# Designing a Minibinder for a Streptomyces HNH Endonuclease

How does a small helical protein grip a surface that is part oily, part charged and part bare backbone? This site on an HNH endonuclease from Streptomyces presents arginines on a helix, valines and a histidine on strands, and a phenylalanine on a loop. Covering nonpolar groups is generally favorable, but every polar group stripped of water needs a new partner.

Target sequence: MTAAAELLAPGGECAVCKEHADERVLVSLVEVGSGPGHSVHGCLPCARRRAASQFAPSWLAEDLAVIDAERGGTDS

Starting minibinder, 85 residues: SLEDKLIKILRDIGKNENLGLLYKNDMIAILKGLSSKERAKAIREALKDLSVDQILIIVDFIQANREEFNAPQVNKTIAEVLKAQ

Backbone model:
Amino acid sequence: MTAAAELLAPGGECAVCKEHADERVLVSLVEVGSGPGHSVHGCLPCARRRAASQFAPSWLAEDLAVIDAERGGTDS
Amino acid sequence: SLEDKLIKILRDIGKNENLGLLYKNDMIAILKGLSSKERAKAIREALKDLSVDQILIIVDFIQANREEFNAPQVNKTIAEVLKAQ
């Protein structure tokens, strides 16, 4: 299993744009100490837009960089 | 009220994230006057009638300042709002 494969979620509805995506990534994570938190998944275009945001968590850009390095950023 | 001030600041940030740094000290001062329950109530109200993008900007701001918000009830409220989207 590759590092990118561990970061990618199955396809489904992007929580941000509400459109279907063939693959998604975590775009927000809220942890609740005494119970289950909530994970928000979005398509790669939405995730990239969010990663550029001033308050975006640093892990989002890092996750996208791992995916890019293993898929499109290193060659075909 | 302090709740109303917090609501307005958060909604303004959701509509323009650049206001987050401008309002940071005011937000900290307001939070010192609010209980965890009051903070959670204000956050739930602030997130009404906003787009998912705007909601996530506010959530990111809150999580970037989690030490100042310092409340399990805040995180629970955020999770509930996001689940409803």

All structures and outcomes here are predictions from a structural model, unverified by experiment. Each mutant of the binder is compared with the parent sequence, the best design up to that point, and its mutations carry forward only if it improves on that parent.

## 1. A64K

Does A64K reduce binding to the target?

Result: No, predicted binding holds. In binder helix 4, Ala64 only grazes the target's Phe55, whereas the longer lysine lies against it. Binder Glu17 also meets that ring, while binder Leu21 leaves target Gln54. With no net gain, the parent sequence stays.

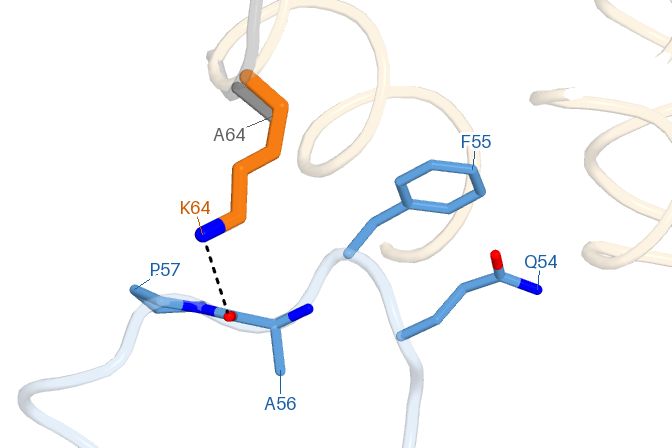
A64K, with the old side chain gray, the new one orange, and target Gln54, Phe55, Ala56 and Pro57 blue. Here and below, any dashes link polar atoms that lie close in one sampled model; some don't hold up in repeat predictions, and the text doesn't count them.

## 2. D53T

Does the D53T mutant represent an improvement in binding?

Result: No; modelled binding is neither better nor worse. Asp53 in binder helix 4 forms a salt bridge with target Arg49. Threonine gives this up and merely brushes target Val16, suggesting that this charge pair is dispensable.

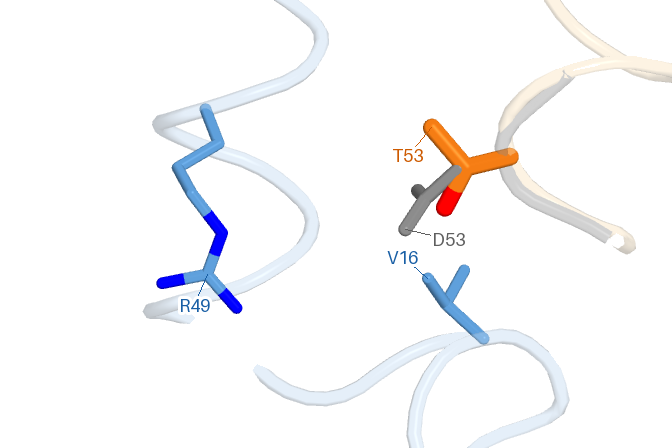
D53T beside target Val16 and Arg49.

## 3. V52H/D53N

Would you expect V52H/D53N to improve, impair or maintain binding?

Result: It is predicted to impair binding. In binder helix 4, Val52 lightly contacts target Ala15, Val16 and Lys18; histidine settles against that lysine. Binder Asn53 loses the bridge to target Arg49. Since threonine loses it harmlessly, the bulkier, more polar histidine is the likelier culprit, though neither mutation is tested alone.

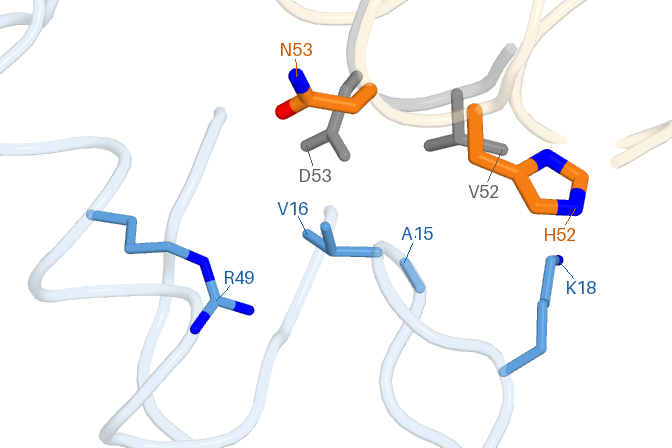
V52H/D53N with target Ala15, Val16, Lys18 and Arg49.

## 4. I9Y/A64K

How does I9Y/A64K alter the interaction between binder and target?

Result: The predicted interaction is enhanced, and both mutations enter the parent sequence. Binder Lys64 again lies against target Phe55 and now also hydrogen-bonds to the backbone of target Ala56. Position 9, in binder helix 1, makes no lasting target contact either way. Because A64K alone is neutral, Tyr9 appears to help indirectly, by itself or together with the lysine.

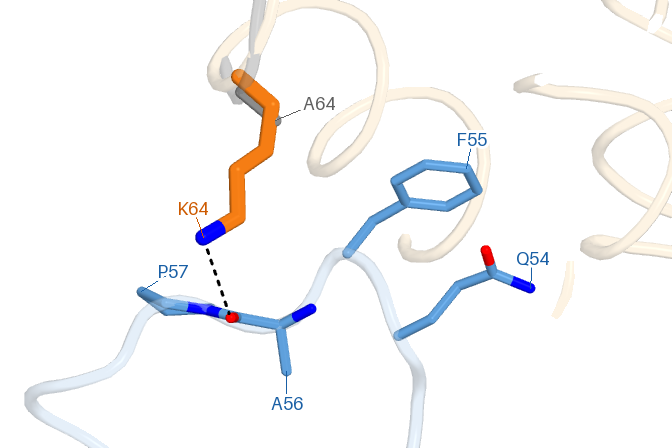
A64K beside the target loop from Gln54 to Pro57.

## 5. K76R/A79G

Does K76R/A79G reduce binding?

Result: Yes, it reduces computed binding. In binder helix 5, Arg76 skims target Val32 just as lysine does. Ala79 lightly touches target Val30, Val32 and His38, and glycine loses the Val32 contact. Glycine's flexibility may also loosen the helix, but the two mutations cannot be separated here.

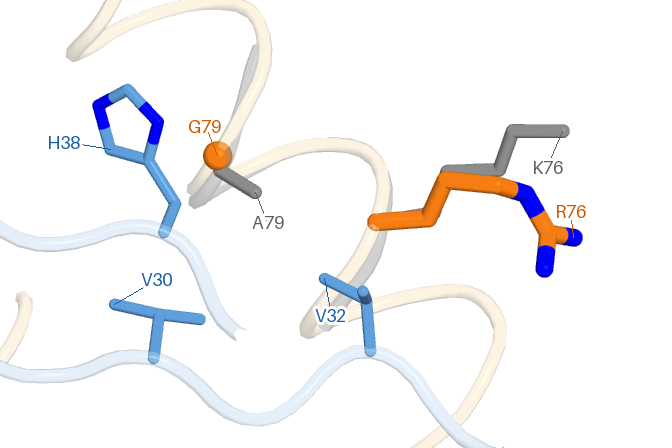
K76R/A79G near target Val30, Val32 and His38.

## 6. F61Y

Is the F61Y mutant an improvement?

Result: No; expected binding is about the same. Either ring at this position in binder helix 4 rests against target Phe55, and the added hydroxyl finds no evident partner.

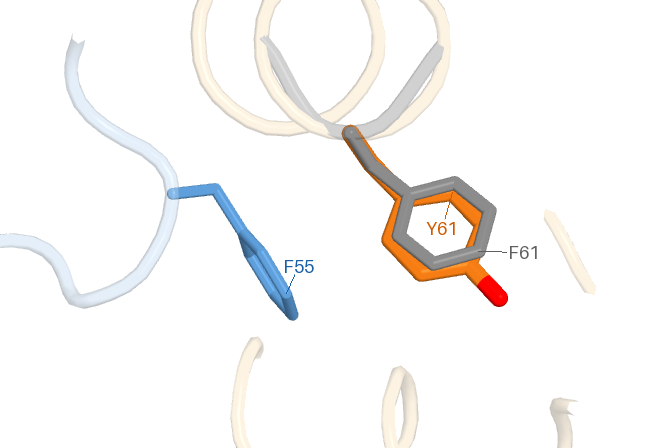
F61Y beside target Phe55.

## 7. D53Y/L82R

Will D53Y/L82R improve, impair or maintain binding?

Result: It is predicted to impair binding severely. The parent pairs binder Asp53 with target Arg49 and sets Leu82, in binder helix 5, against target His38 and Val40. The mutant has no reliable bound arrangement. Putting a charge into leucine's largely nonpolar seat is a plausible cause, although the tyrosine may contribute.

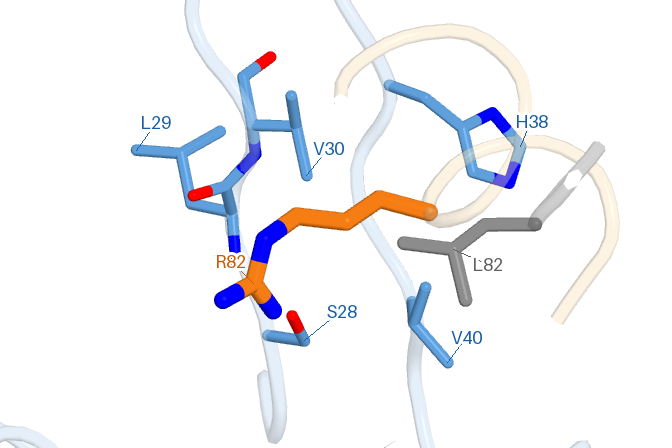
L82R, overlaid on the parent's pose, with target Ser28, Leu29, Val30, His38 and Val40.

## 8. L82A/K83Y

What does L82A/K83Y do to the interaction?

Result: The modelled interaction is greatly diminished. In binder helix 5, Ala82 loses leucine's hold on target His38 and Val40. Binder Tyr83 reaches both, where lysine meets only His38, and binder Lys76 and Ala79 gain packing too. These additions apparently cannot replace a well-seated leucine, though tyrosine could carry its own cost.

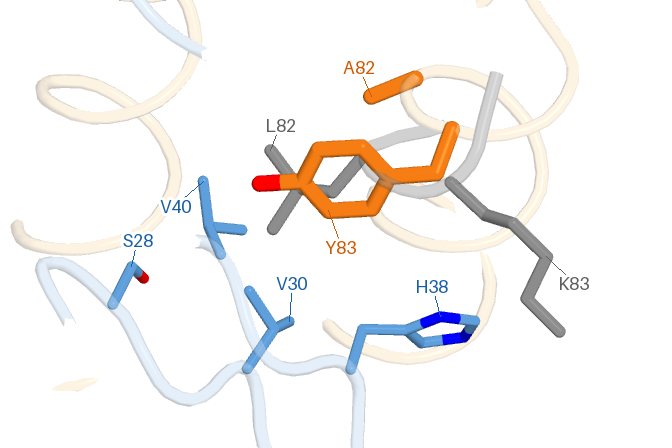
L82A/K83Y with target Ser28, Val30, His38 and Val40.

## 9. L21F/Q63M

Does L21F/Q63M weaken binding?

Result: Yes, predicted binding weakens. Phe21 in binder helix 2 presses on target Gln54 and Phe55, which leucine only grazes. In binder helix 4, however, Gln63 hydrogen-bonds to the backbone of target Leu29, whereas methionine just brushes target Val30. The lost bond may outweigh the added packing.

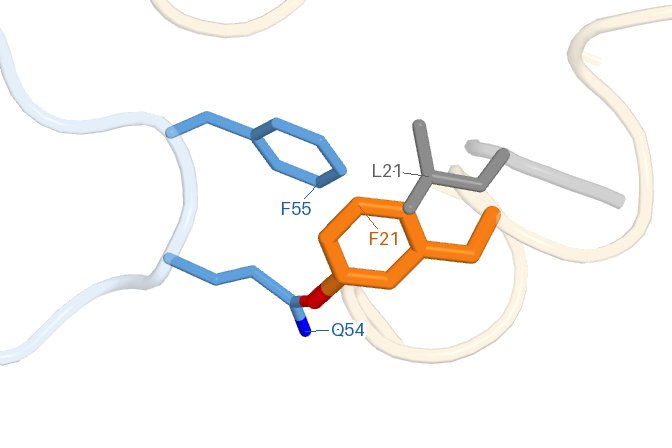
L21F beside target Gln54 and Phe55.

## 10. V52S/F61Y

Does V52S/F61Y represent an improvement?

Result: No, a large predicted regression. Binder Ser52 keeps valine's contact with target Val16 and adds a hydrogen bond to the backbone of target Ala15, while binder Tyr61 stays on target Phe55. F61Y alone is neutral, which implicates the serine or the combination. The contacts show no obvious loss; perhaps valine's nonpolar surface is worth more than the new bond.

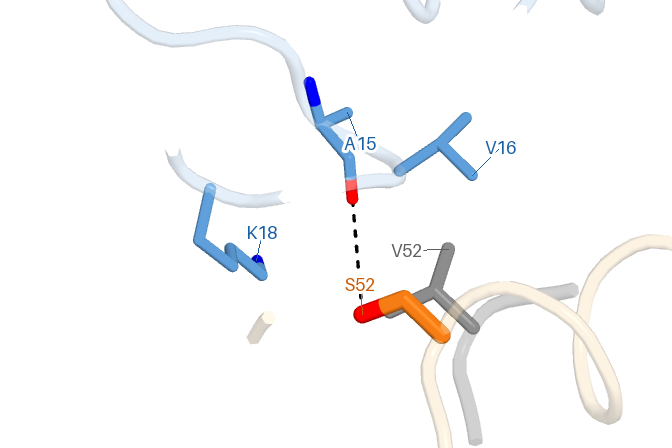
V52S with target Ala15, Val16 and Lys18.

## 11. A29K

Do you expect A29K to improve, impair or maintain binding?

Result: It is predicted to improve binding, and it joins the parent sequence. Neither alanine nor lysine at this position in binder helix 2 keeps in touch with the target, so the contacts do not explain the gain.

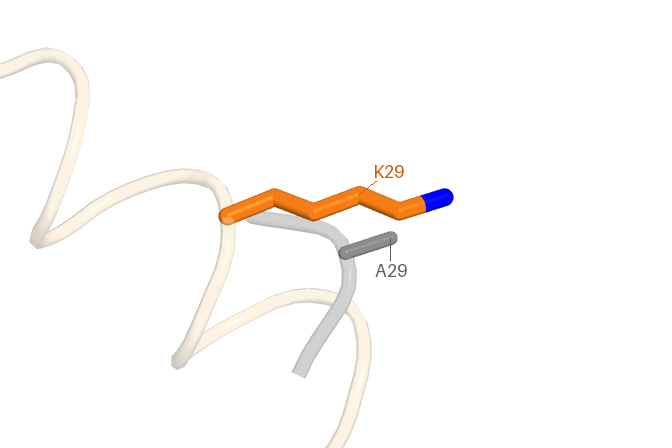
A29K, with no target residue near enough to draw.

## 12. D60P/Q85F

How does D60P/Q85F change the interaction?

Result: The computed interaction is sharply diminished. In the parent, binder Asp60 forms a salt bridge with target Arg50 and rests on target Phe55, while the binder's terminal Gln85 hardly reaches target Lys18. The mutant cannot be placed with confidence. Proline removes the charge and may distort helix 4, making it the likelier cause.

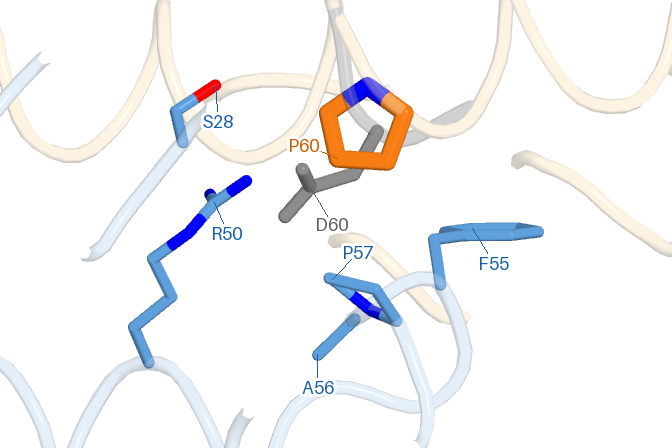
D60P with target Ser28, Arg50, Phe55, Ala56 and Pro57.

## 13. L2M/V74P

Does L2M/V74P reduce binding?

Result: No, it increases predicted binding, and both mutations carry forward. Neither position, in binder helices 1 and 5 respectively, makes a lasting target contact before or after, and binder Leu21 eases away from target Phe55. The contacts leave the benefit unexplained. Proline is often tolerated near the start of a helix, as here, but neither mutation can take sole credit.

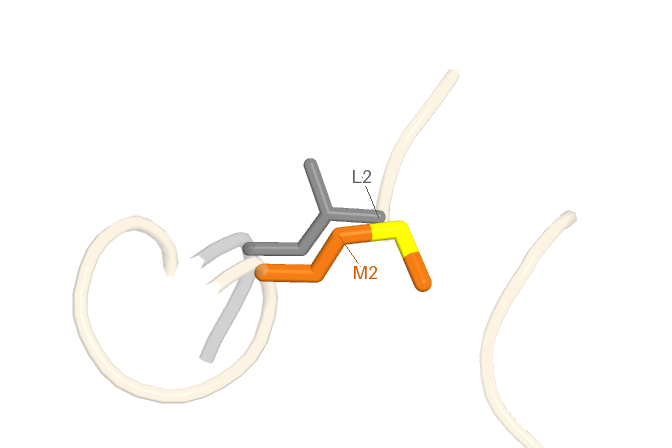
L2M, with no target residue within drawing range.

## 14. A71L/L82E

Is A71L/L82E an improvement on the parent sequence?

Result: No, a severe regression in modelled binding. In the parent's helix 5, Ala71 skims target Glu31 and Leu82 lies against target His38. The mutant finds no dependable pose. A charge at binder position 82 is again suspect, now with the opposite sign, though the larger Leu71 could also interfere.

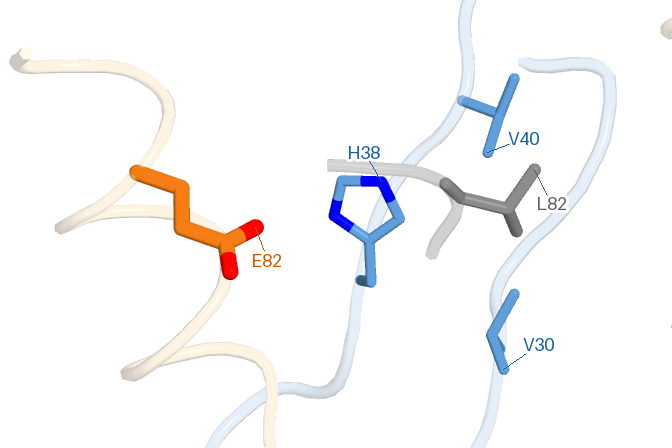
L82E, overlaid on the parent's pose, with target Val30, His38 and Val40.

## 15. G33E/K83A

Should G33E/K83A improve, impair or maintain binding?

Result: It is expected to maintain binding, so the parent stays. Position 33 in binder helix 2 has no persistent target contact either way. Trimming binder Lys83 to alanine removes most of its packing against target His38, suggesting that this contact is secondary.

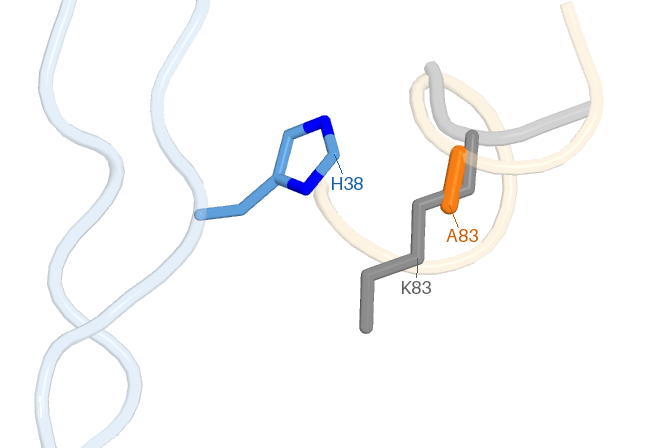
K83A beside target His38.

## 16. L21W/F61W

How does L21W/F61W affect the interaction?

Result: It leaves predicted binding essentially unaltered. Binder Trp21 hydrogen-bonds to target Gln54 and leans on target Phe55, which leucine scarcely reaches. Binder Trp61 keeps the contact with that ring, but binder Lys64 loses its bond to the backbone of target Ala56. Gains and losses may cancel.

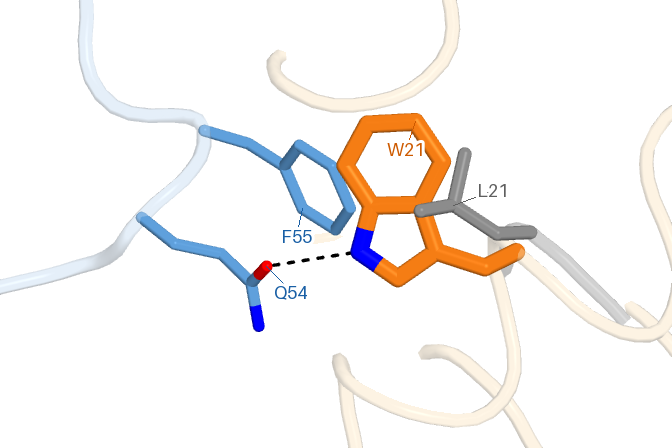
L21W beside target Gln54 and Phe55.

## 17. E17I/D60F

Does E17I/D60F reduce binding?

Result: Yes, computed binding falls steeply. Glu17, in binder helix 2, hydrogen-bonds to target Ser53 and the backbone of target Gln54; isoleucine retains only packing against target Phe55. Binder Phe60 spreads over target Phe55, Ala56 and Pro57 but forfeits the bridge to target Arg50. Binder Phe61 and Lys64 also lose their packing on the loop. Nonpolar bulk seems a poor substitute for these polar partners, though each mutation's share is unknown.

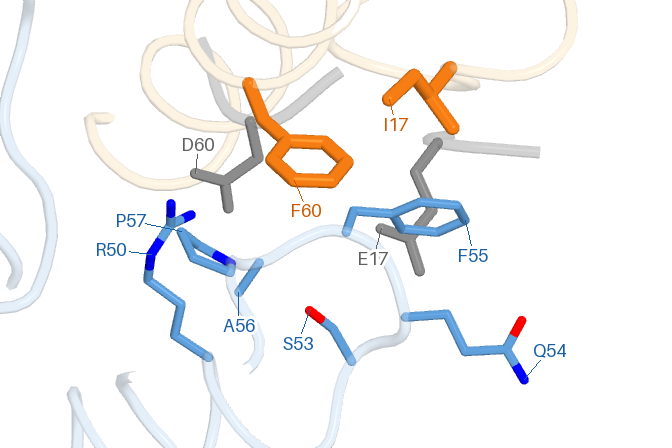
E17I/D60F with target Arg50 and the loop from Ser53 to Pro57.

## 18. L82Y

Does the L82Y mutant improve binding?

Result: No, a large regression is predicted. Binder Leu82 rests against target His38, and with tyrosine no trustworthy pose emerges. This mutant isolates position 82: the rigid, hydroxyl-bearing ring probably fits poorly in a space that suits leucine.

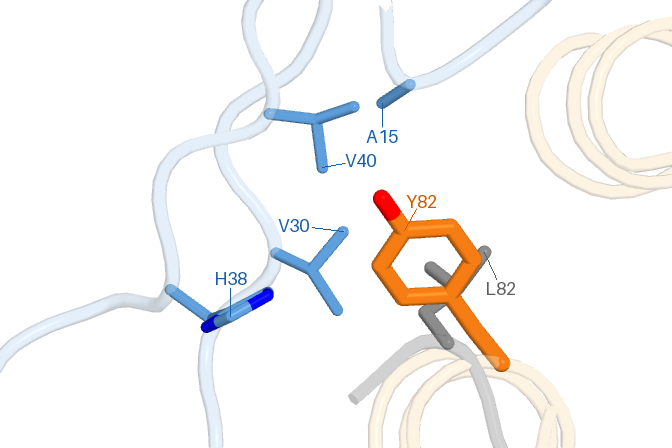
L82Y with target Ala15, Val30, His38 and Val40.

## 19. K64W

Would K64W improve, impair or maintain binding?

Result: It is predicted to impair binding greatly. Binder Trp64 still meets target Phe55 but loses lysine's bond to the backbone of target Ala56. Binder Glu17 loses its backbone bond to target Gln54, and binder Leu56 leaves target Ser28 and Val40. Despite new packing by binder Leu21 and Ile78, the bulky ring appears to unsettle the wider interface.

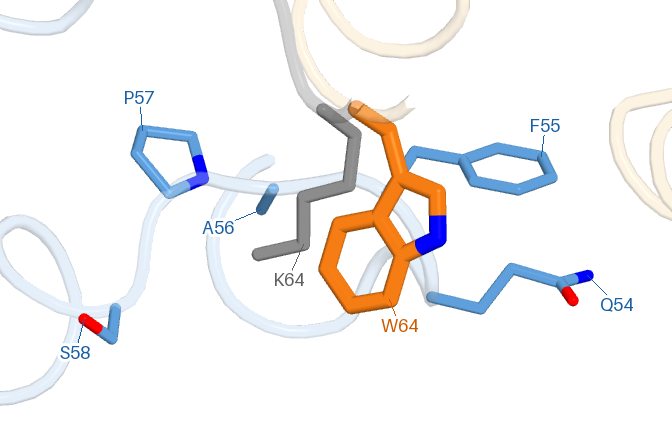
K64W beside the target loop from Gln54 to Ser58.

## What this target wants

The best design carries L2M/I9Y/A29K/A64K/V74P. It is predicted to bind far better than the start, with a confidently modelled interface.

Final sequence: SMEDKLIKYLRDIGKNENLGLLYKNDMIKILKGLSSKERAKAIREALKDLSVDQILIIVDFIQKNREEFNAPQPNKTIAEVLKAQ

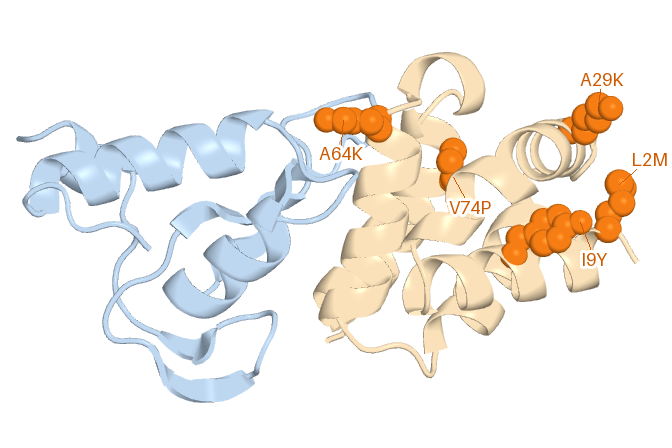
The final complex, with the target pale blue, the binder pale orange and side chains that differ from the start as orange spheres.

Along the target's strands, the predictions favor leucine at binder position 82, against target His38. Every mutant with a smaller, charged or aromatic residue there fares far worse, although only tyrosine is tested alone. Paired mutations suggest keeping the binder's nonpolar Val52 by target Val16, its hydrogen-bonding Gln63 by the backbone of target Leu29, and its Ala79 rather than glycine.

Around target Phe55, the predictions favor side chains that combine packing with a polar link: binder Glu17 to target Ser53 and Gln54, binder Asp60 to target Arg50, and binder Lys64 to the backbone of target Ala56. Binder position 61 accommodates different aromatic rings, and binder Asp53 and Lys83 look replaceable.

The predictions argue against trading those polar links for hydrophobic bulk, and against proline in the middle of helix 4. They also reward looking beyond the interface, since of the retained mutations only A64K makes steady contact with the target.